Q: The target is a HIRAN domain-containing protein from Pseudomonas: MEDDNEYAAVYQLTVKGTGFNNSDGTSRASLIQRFVQDGMDVFLVPEPHNAHDPNAIAVYIEVKRWFFFGPYRYQIGYVSERWAKSFAKRFAAGGTIVEAYVRSHHAPEDQTFPRVSIEAVASWALRQKKRAGVDAD

The starting design is an 87-residue minibinder: SREAFERLKAKVERAKERGASKNELLRLLRELRRILREEAERRERARREGREPEGGPTAEELLEVYGQITDLLRQHKRNLEEANEAQ

Where do they meet?

A: The binder's second and third helices lie against the target's strands and nearby loops. Helix 2 reaches target residues E6, Y7, A8, G39, E99, Y101 and S123, while helix 3 meets N5, E6, Y7, E119 and L126. No experiments stand behind these structures or binding outcomes; all are predictions. Each candidate is made from, and compared with, the current lead, initially the starting design.

Q: So if I introduce K22L, does predicted binding go down?

A: Yes, it drops. The binder's K22, on helix 2, forms a salt bridge with target E6, hydrogen-bonds to S123 and rests against Y7 and A8. Leucine still touches Y7 and A8 but can make neither polar interaction, which probably explains the loss. K22 stays.

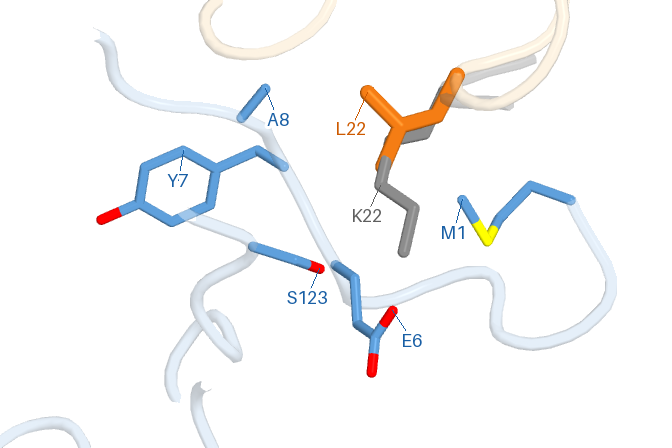
K22L is shown near target E6, Y7, A8 and S123, with the old side chain gray, the new one orange and target residues blue. Only one of the repeated predictions is pictured each time, with dashes for its possible hydrogen bonds; some don't hold up in repeat predictions, and the text doesn't count them.

Q: Should L29F be avoided?

A: No, it boosts predicted binding. L29, on helix 2, only grazes target V10 and V121. Phenylalanine settles against both and reaches Y101 too, so the larger ring seems to cover a hydrophobic patch that leucine leaves underused. This candidate becomes the current lead.

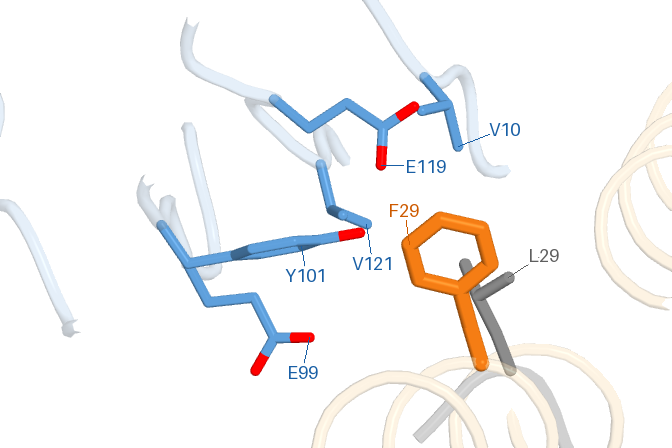
L29F is shown with target V10, Y101 and V121.

Q: With F29 in place, is the K22L version expected to be a better binder than the current lead?

A: No, it is predicted to be a poorer one. Leucine lies against target E6, Y7 and A8 as lysine does, but again gives up the E6 salt bridge and the S123 hydrogen bond. Occupying the space is apparently not enough, and the edit is dropped.

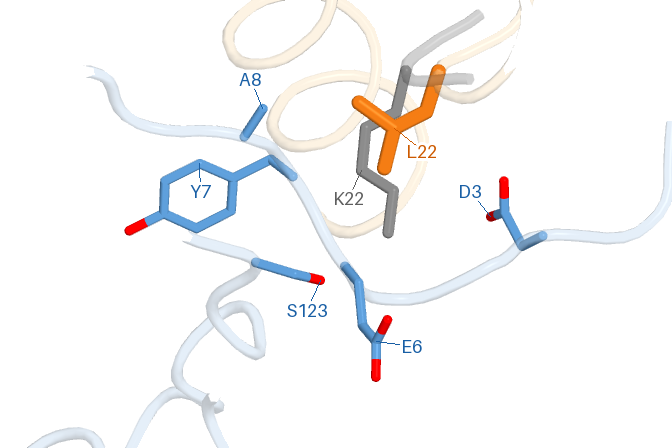
K22L is shown beside target E6, Y7, A8 and S123.

Q: Does K22H give better predicted affinity than the current lead has?

A: No, modelled affinity is poorer. Histidine keeps lysine's neighbours and hydrogen-bonds to target S123 and the backbone of A8. However, the E6 salt bridge goes, and binder F29 loses touch with target Y101. Histidine is mostly uncharged at neutral pH, so together with leucine it suggests that positive charge matters here. The lead keeps K22.

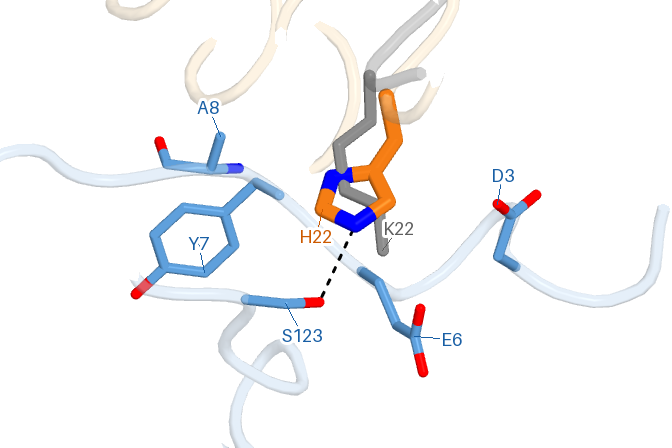
K22H is shown among target E6, Y7, A8 and S123.

Q: If I introduce L80G, does computed binding go down?

A: Yes, it falls sharply. L80, on helix 3, sits against target N5, E6 and Y7. The glycine variant cannot be placed reliably on the target, so its contacts are unknown. Glycine removes the side chain and tends to destabilize helices, and either effect could contribute. L80 is retained.

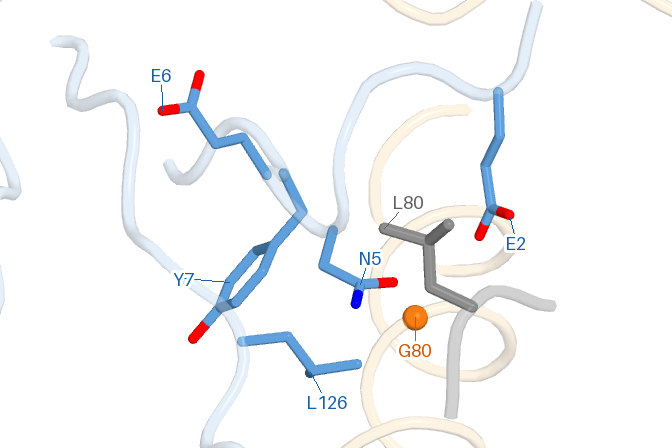
L80G is shown near target N5, E6 and Y7, with the variant laid onto the earlier design's pose.

Q: Should I steer clear of F29K?

A: Yes, predicted binding drops steeply. Lysine still touches target V10, and adds a hydrogen bond to Y101 and a salt bridge with E119, but the ring's packing against Y101 and V121 is gone. The binder also shifts: its K22 no longer packs against target E6, its H76 leaves Y7, and its Y66 loses a hydrogen bond to E119. The new polar bonds seem a poor trade for hydrophobic cover, so F29 stays.

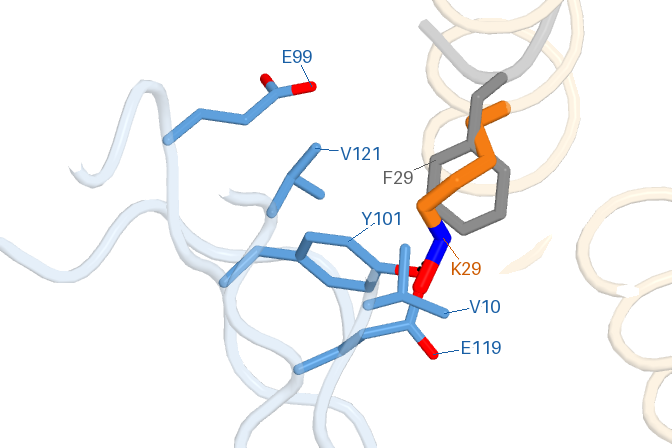
F29K is shown with target V10, Y101, E119 and V121.

Q: Is the E85W version predicted to be the better binder?

A: No, the two are on par. E85, on helix 3, has no lasting contact with the target, whereas tryptophan leans on target K129. That contact may be too peripheral to matter, and the lead is unchanged.

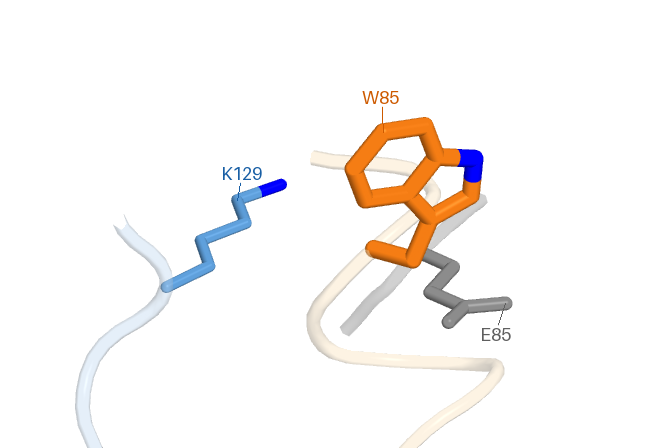
E85W is shown next to target K129.

Q: Does Y66K improve on the current lead's modelled affinity?

A: Yes, predicted affinity is better. Y66, on helix 3, hydrogen-bonds to target Q12 and E119 and lies against R103 and E119. Lysine replaces these contacts with a salt bridge to E119. It also sits near the positive R103, but the attraction presumably outweighs that repulsion. Y66K joins L29F in the current lead.

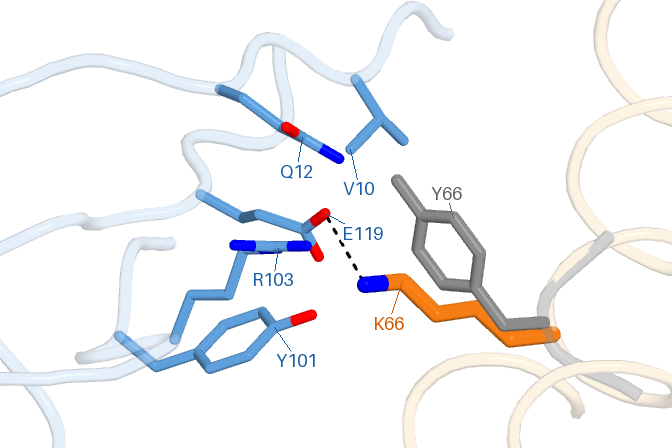
Y66K is shown with target Q12, R103 and E119.

Q: So if I introduce R30H, is binding expected to go down?

A: No, it holds steady in the prediction. R30, on helix 2, forms a salt bridge with target E99, which histidine hardly reaches. The binder repositions, so that its F29 meets target E99 and its L63 meets D38 and G39. Meanwhile, its K22 loses the hydrogen bond to target S123, its L26 leaves A8 and its F29 leaves V10. Gains and losses may cancel, and R30 is kept.

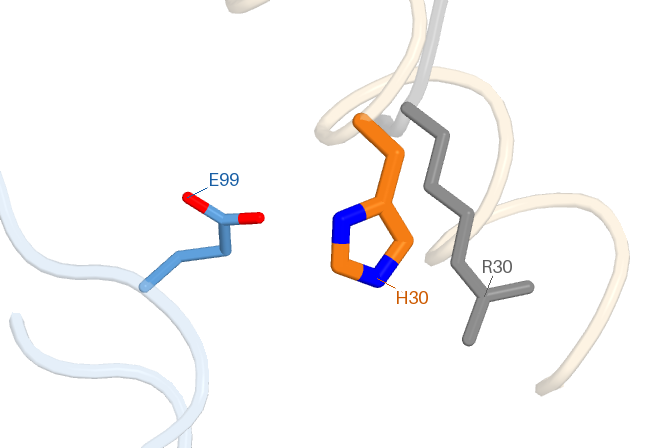
R30H is shown beside target E99, with the old binder laid onto the new pose.

Q: Should R37K be avoided?

A: Not necessarily; it is predicted to be neutral. R37, on helix 2, rests on the target's loop residue G39 and hydrogen-bonds to its backbone. Lysine keeps the contact without the bond, which suggests that the bond adds little. The edit is not carried forward.

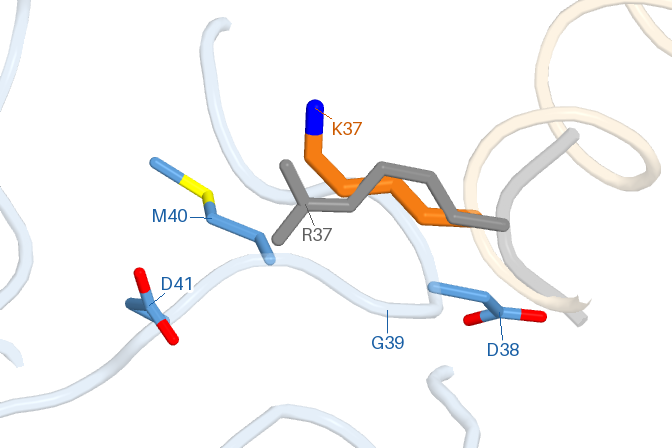
R37K is shown near target D38, G39 and D41.

Q: Is the L26D version a better binder in the predictions?

A: No, it is a far poorer one. L26, on helix 2, presses against the small, nonpolar target residue A8. With aspartate, no trustworthy arrangement of the complex emerges. A plausible reason is the cost of burying a charge where A8 offers it no partner. L26 stays.

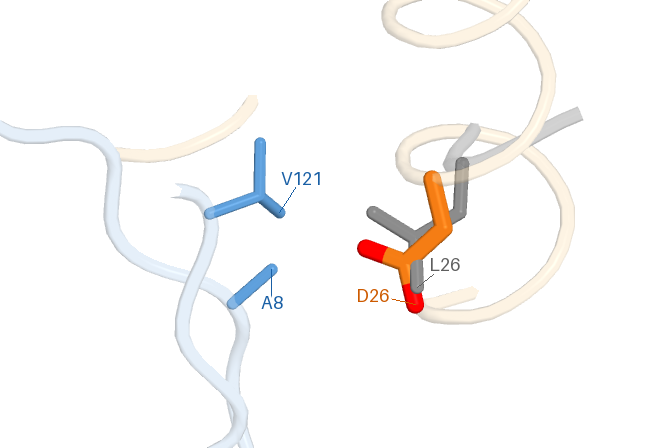
L26D is shown with target A8 and V121.

Q: Does N84Y give better computed affinity?

A: No, it comes out about equal. In the current lead, N84 on helix 3 touches target L126. Tyrosine reaches Q128 and K130 as well, but such long polar side chains are often mobile and may offer little firm support. The lead keeps N84.

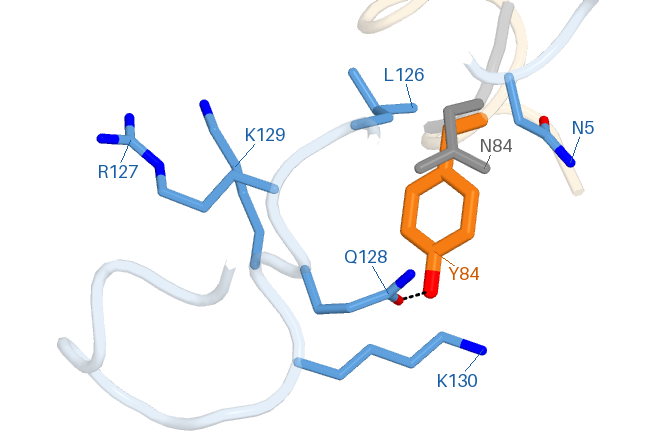
N84Y is shown beside target L126, Q128 and K130.

Q: If I introduce K22L now that both F29 and K66 are present, does predicted binding go down?

A: Yes, and by a large margin. Leucine stays against target E6, Y7 and A8, again without the salt bridge or the S123 hydrogen bond. Binder L26 also comes away from target A8, while binder N84 gains a hydrogen bond to target N5. The improvements elsewhere do not appear to make K22 dispensable, so it remains.

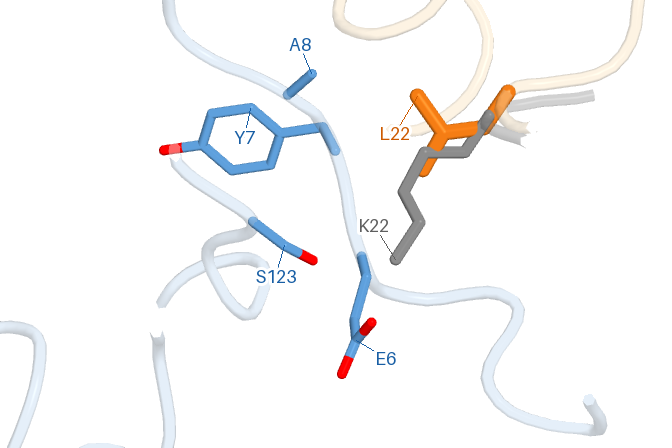
K22L is shown against target E6, Y7, A8 and S123.

Q: Is K77R an edit to avoid?

A: Not necessarily; modelled binding is about the same. K77, on helix 3, lies along target Y7. Arginine does too and adds a hydrogen bond to it, but comes close to the target's positive R90. The effects may offset each other, and K77 is kept.

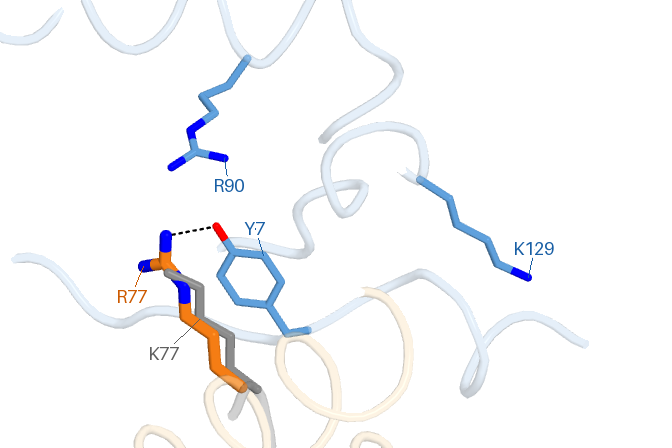
K77R is shown with target Y7 and R90.

Q: Is the N84H version expected to bind better than the current lead?

A: No, they are predicted to be on par. Histidine touches target L126 just as asparagine does. Together with the tyrosine result, this suggests a tolerant position. The lead does not change.

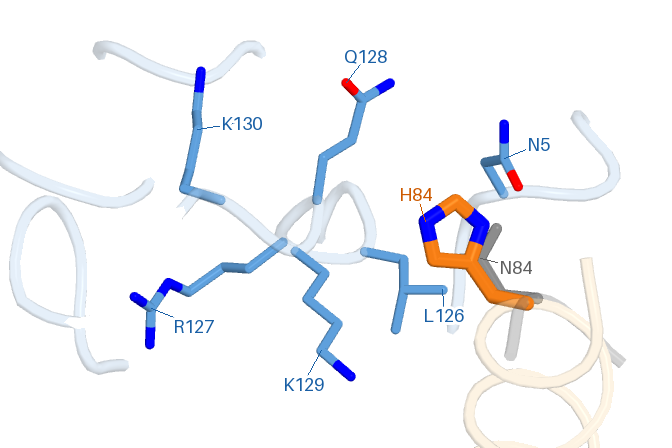
N84H is shown near target N5 and L126.

Q: Does E85D give better predicted affinity?

A: No, about equal affinity. Neither acidic side chain holds a steady contact with the target, so shortening it probably changes little at the interface. E85 stays.

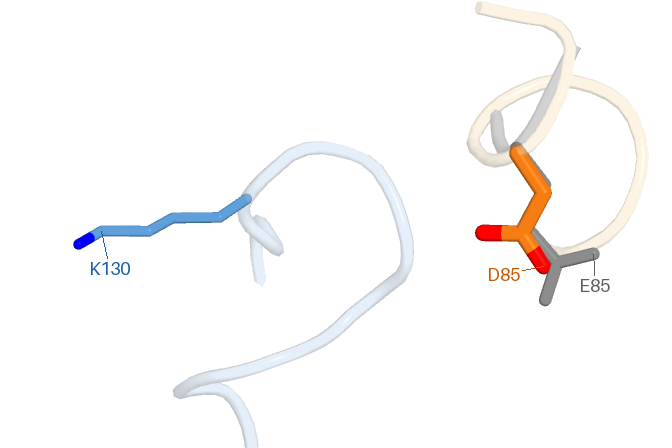
E85D is shown with target K130.

Q: If I introduce H76L, does modelled binding go down?

A: Yes, it drops a long way. H76, on helix 3, sits against target Y7. Leucine finds no stable contact, and binder L80 loses its hold on Y7 too. A flat ring may suit the tyrosine better than a branched side chain, though these contacts alone may not explain so large a fall. H76 is retained.

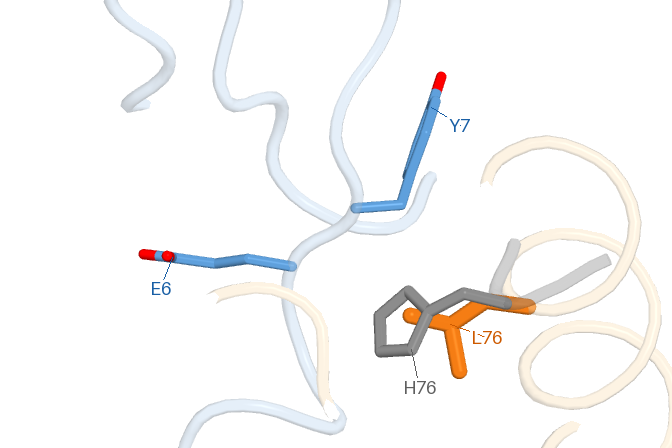
H76L is shown beside target E6 and Y7.

Q: Should L73M be avoided?

A: No, it improves predicted binding. L73, on helix 3, only brushes target A8 and V10. Methionine fits against both, probably because it is longer and more flexible, and binder T70 now meets target V10 as well. Binder L80 loses contact with target Y7 here too, so that loss need not be harmful in itself. L73M is carried forward.

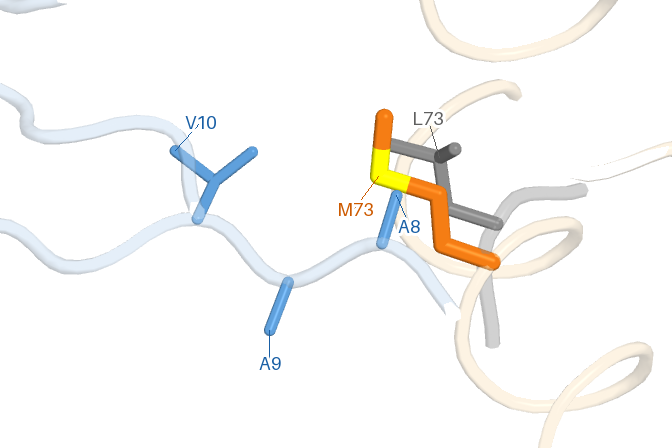
L73M is shown with target A8, A9 and V10.

Q: Which design comes out best overall?

A: The one carrying L29F+Y66K+L73M, which is predicted to bind far better than the start and has a confidently modelled interface. Its sequence is: SREAFERLKAKVERAKERGASKNELLRLFRELRRILREEAERRERARREGREPEGGPTAEELLEVKGQITDLMRQHKRNLEEANEAQ

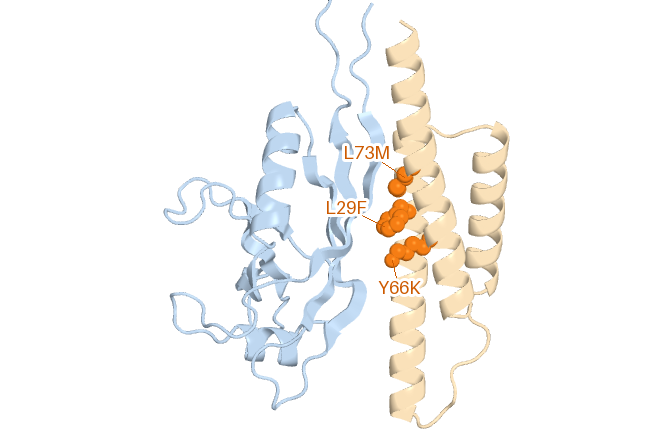
The whole final complex is shown with the target pale blue, the binder pale orange and the side chains of L29F+Y66K+L73M as orange spheres.

Q: What does this target want from a binder?

A: The predictions favor nonpolar side chains that reach the target's strands: an aromatic ring at binder position 29 for V10, Y101 and V121, methionine at 73 for A8 and V10, and leucine at 26 for A8. They also favor keeping binder H76 against target Y7 and binder L80 against target N5. Around that packing, they favor lysine at 22 for target E6 and S123, and lysine at 66 for target E119.

The edits tried at binder positions 30, 37, 77, 84 and 85 leave predicted binding about level, even when they add contacts. The predictions argue against putting a charge at 26 or 29, removing the charge at 22, replacing the ring at 76 with leucine, or cutting position 80 back to glycine.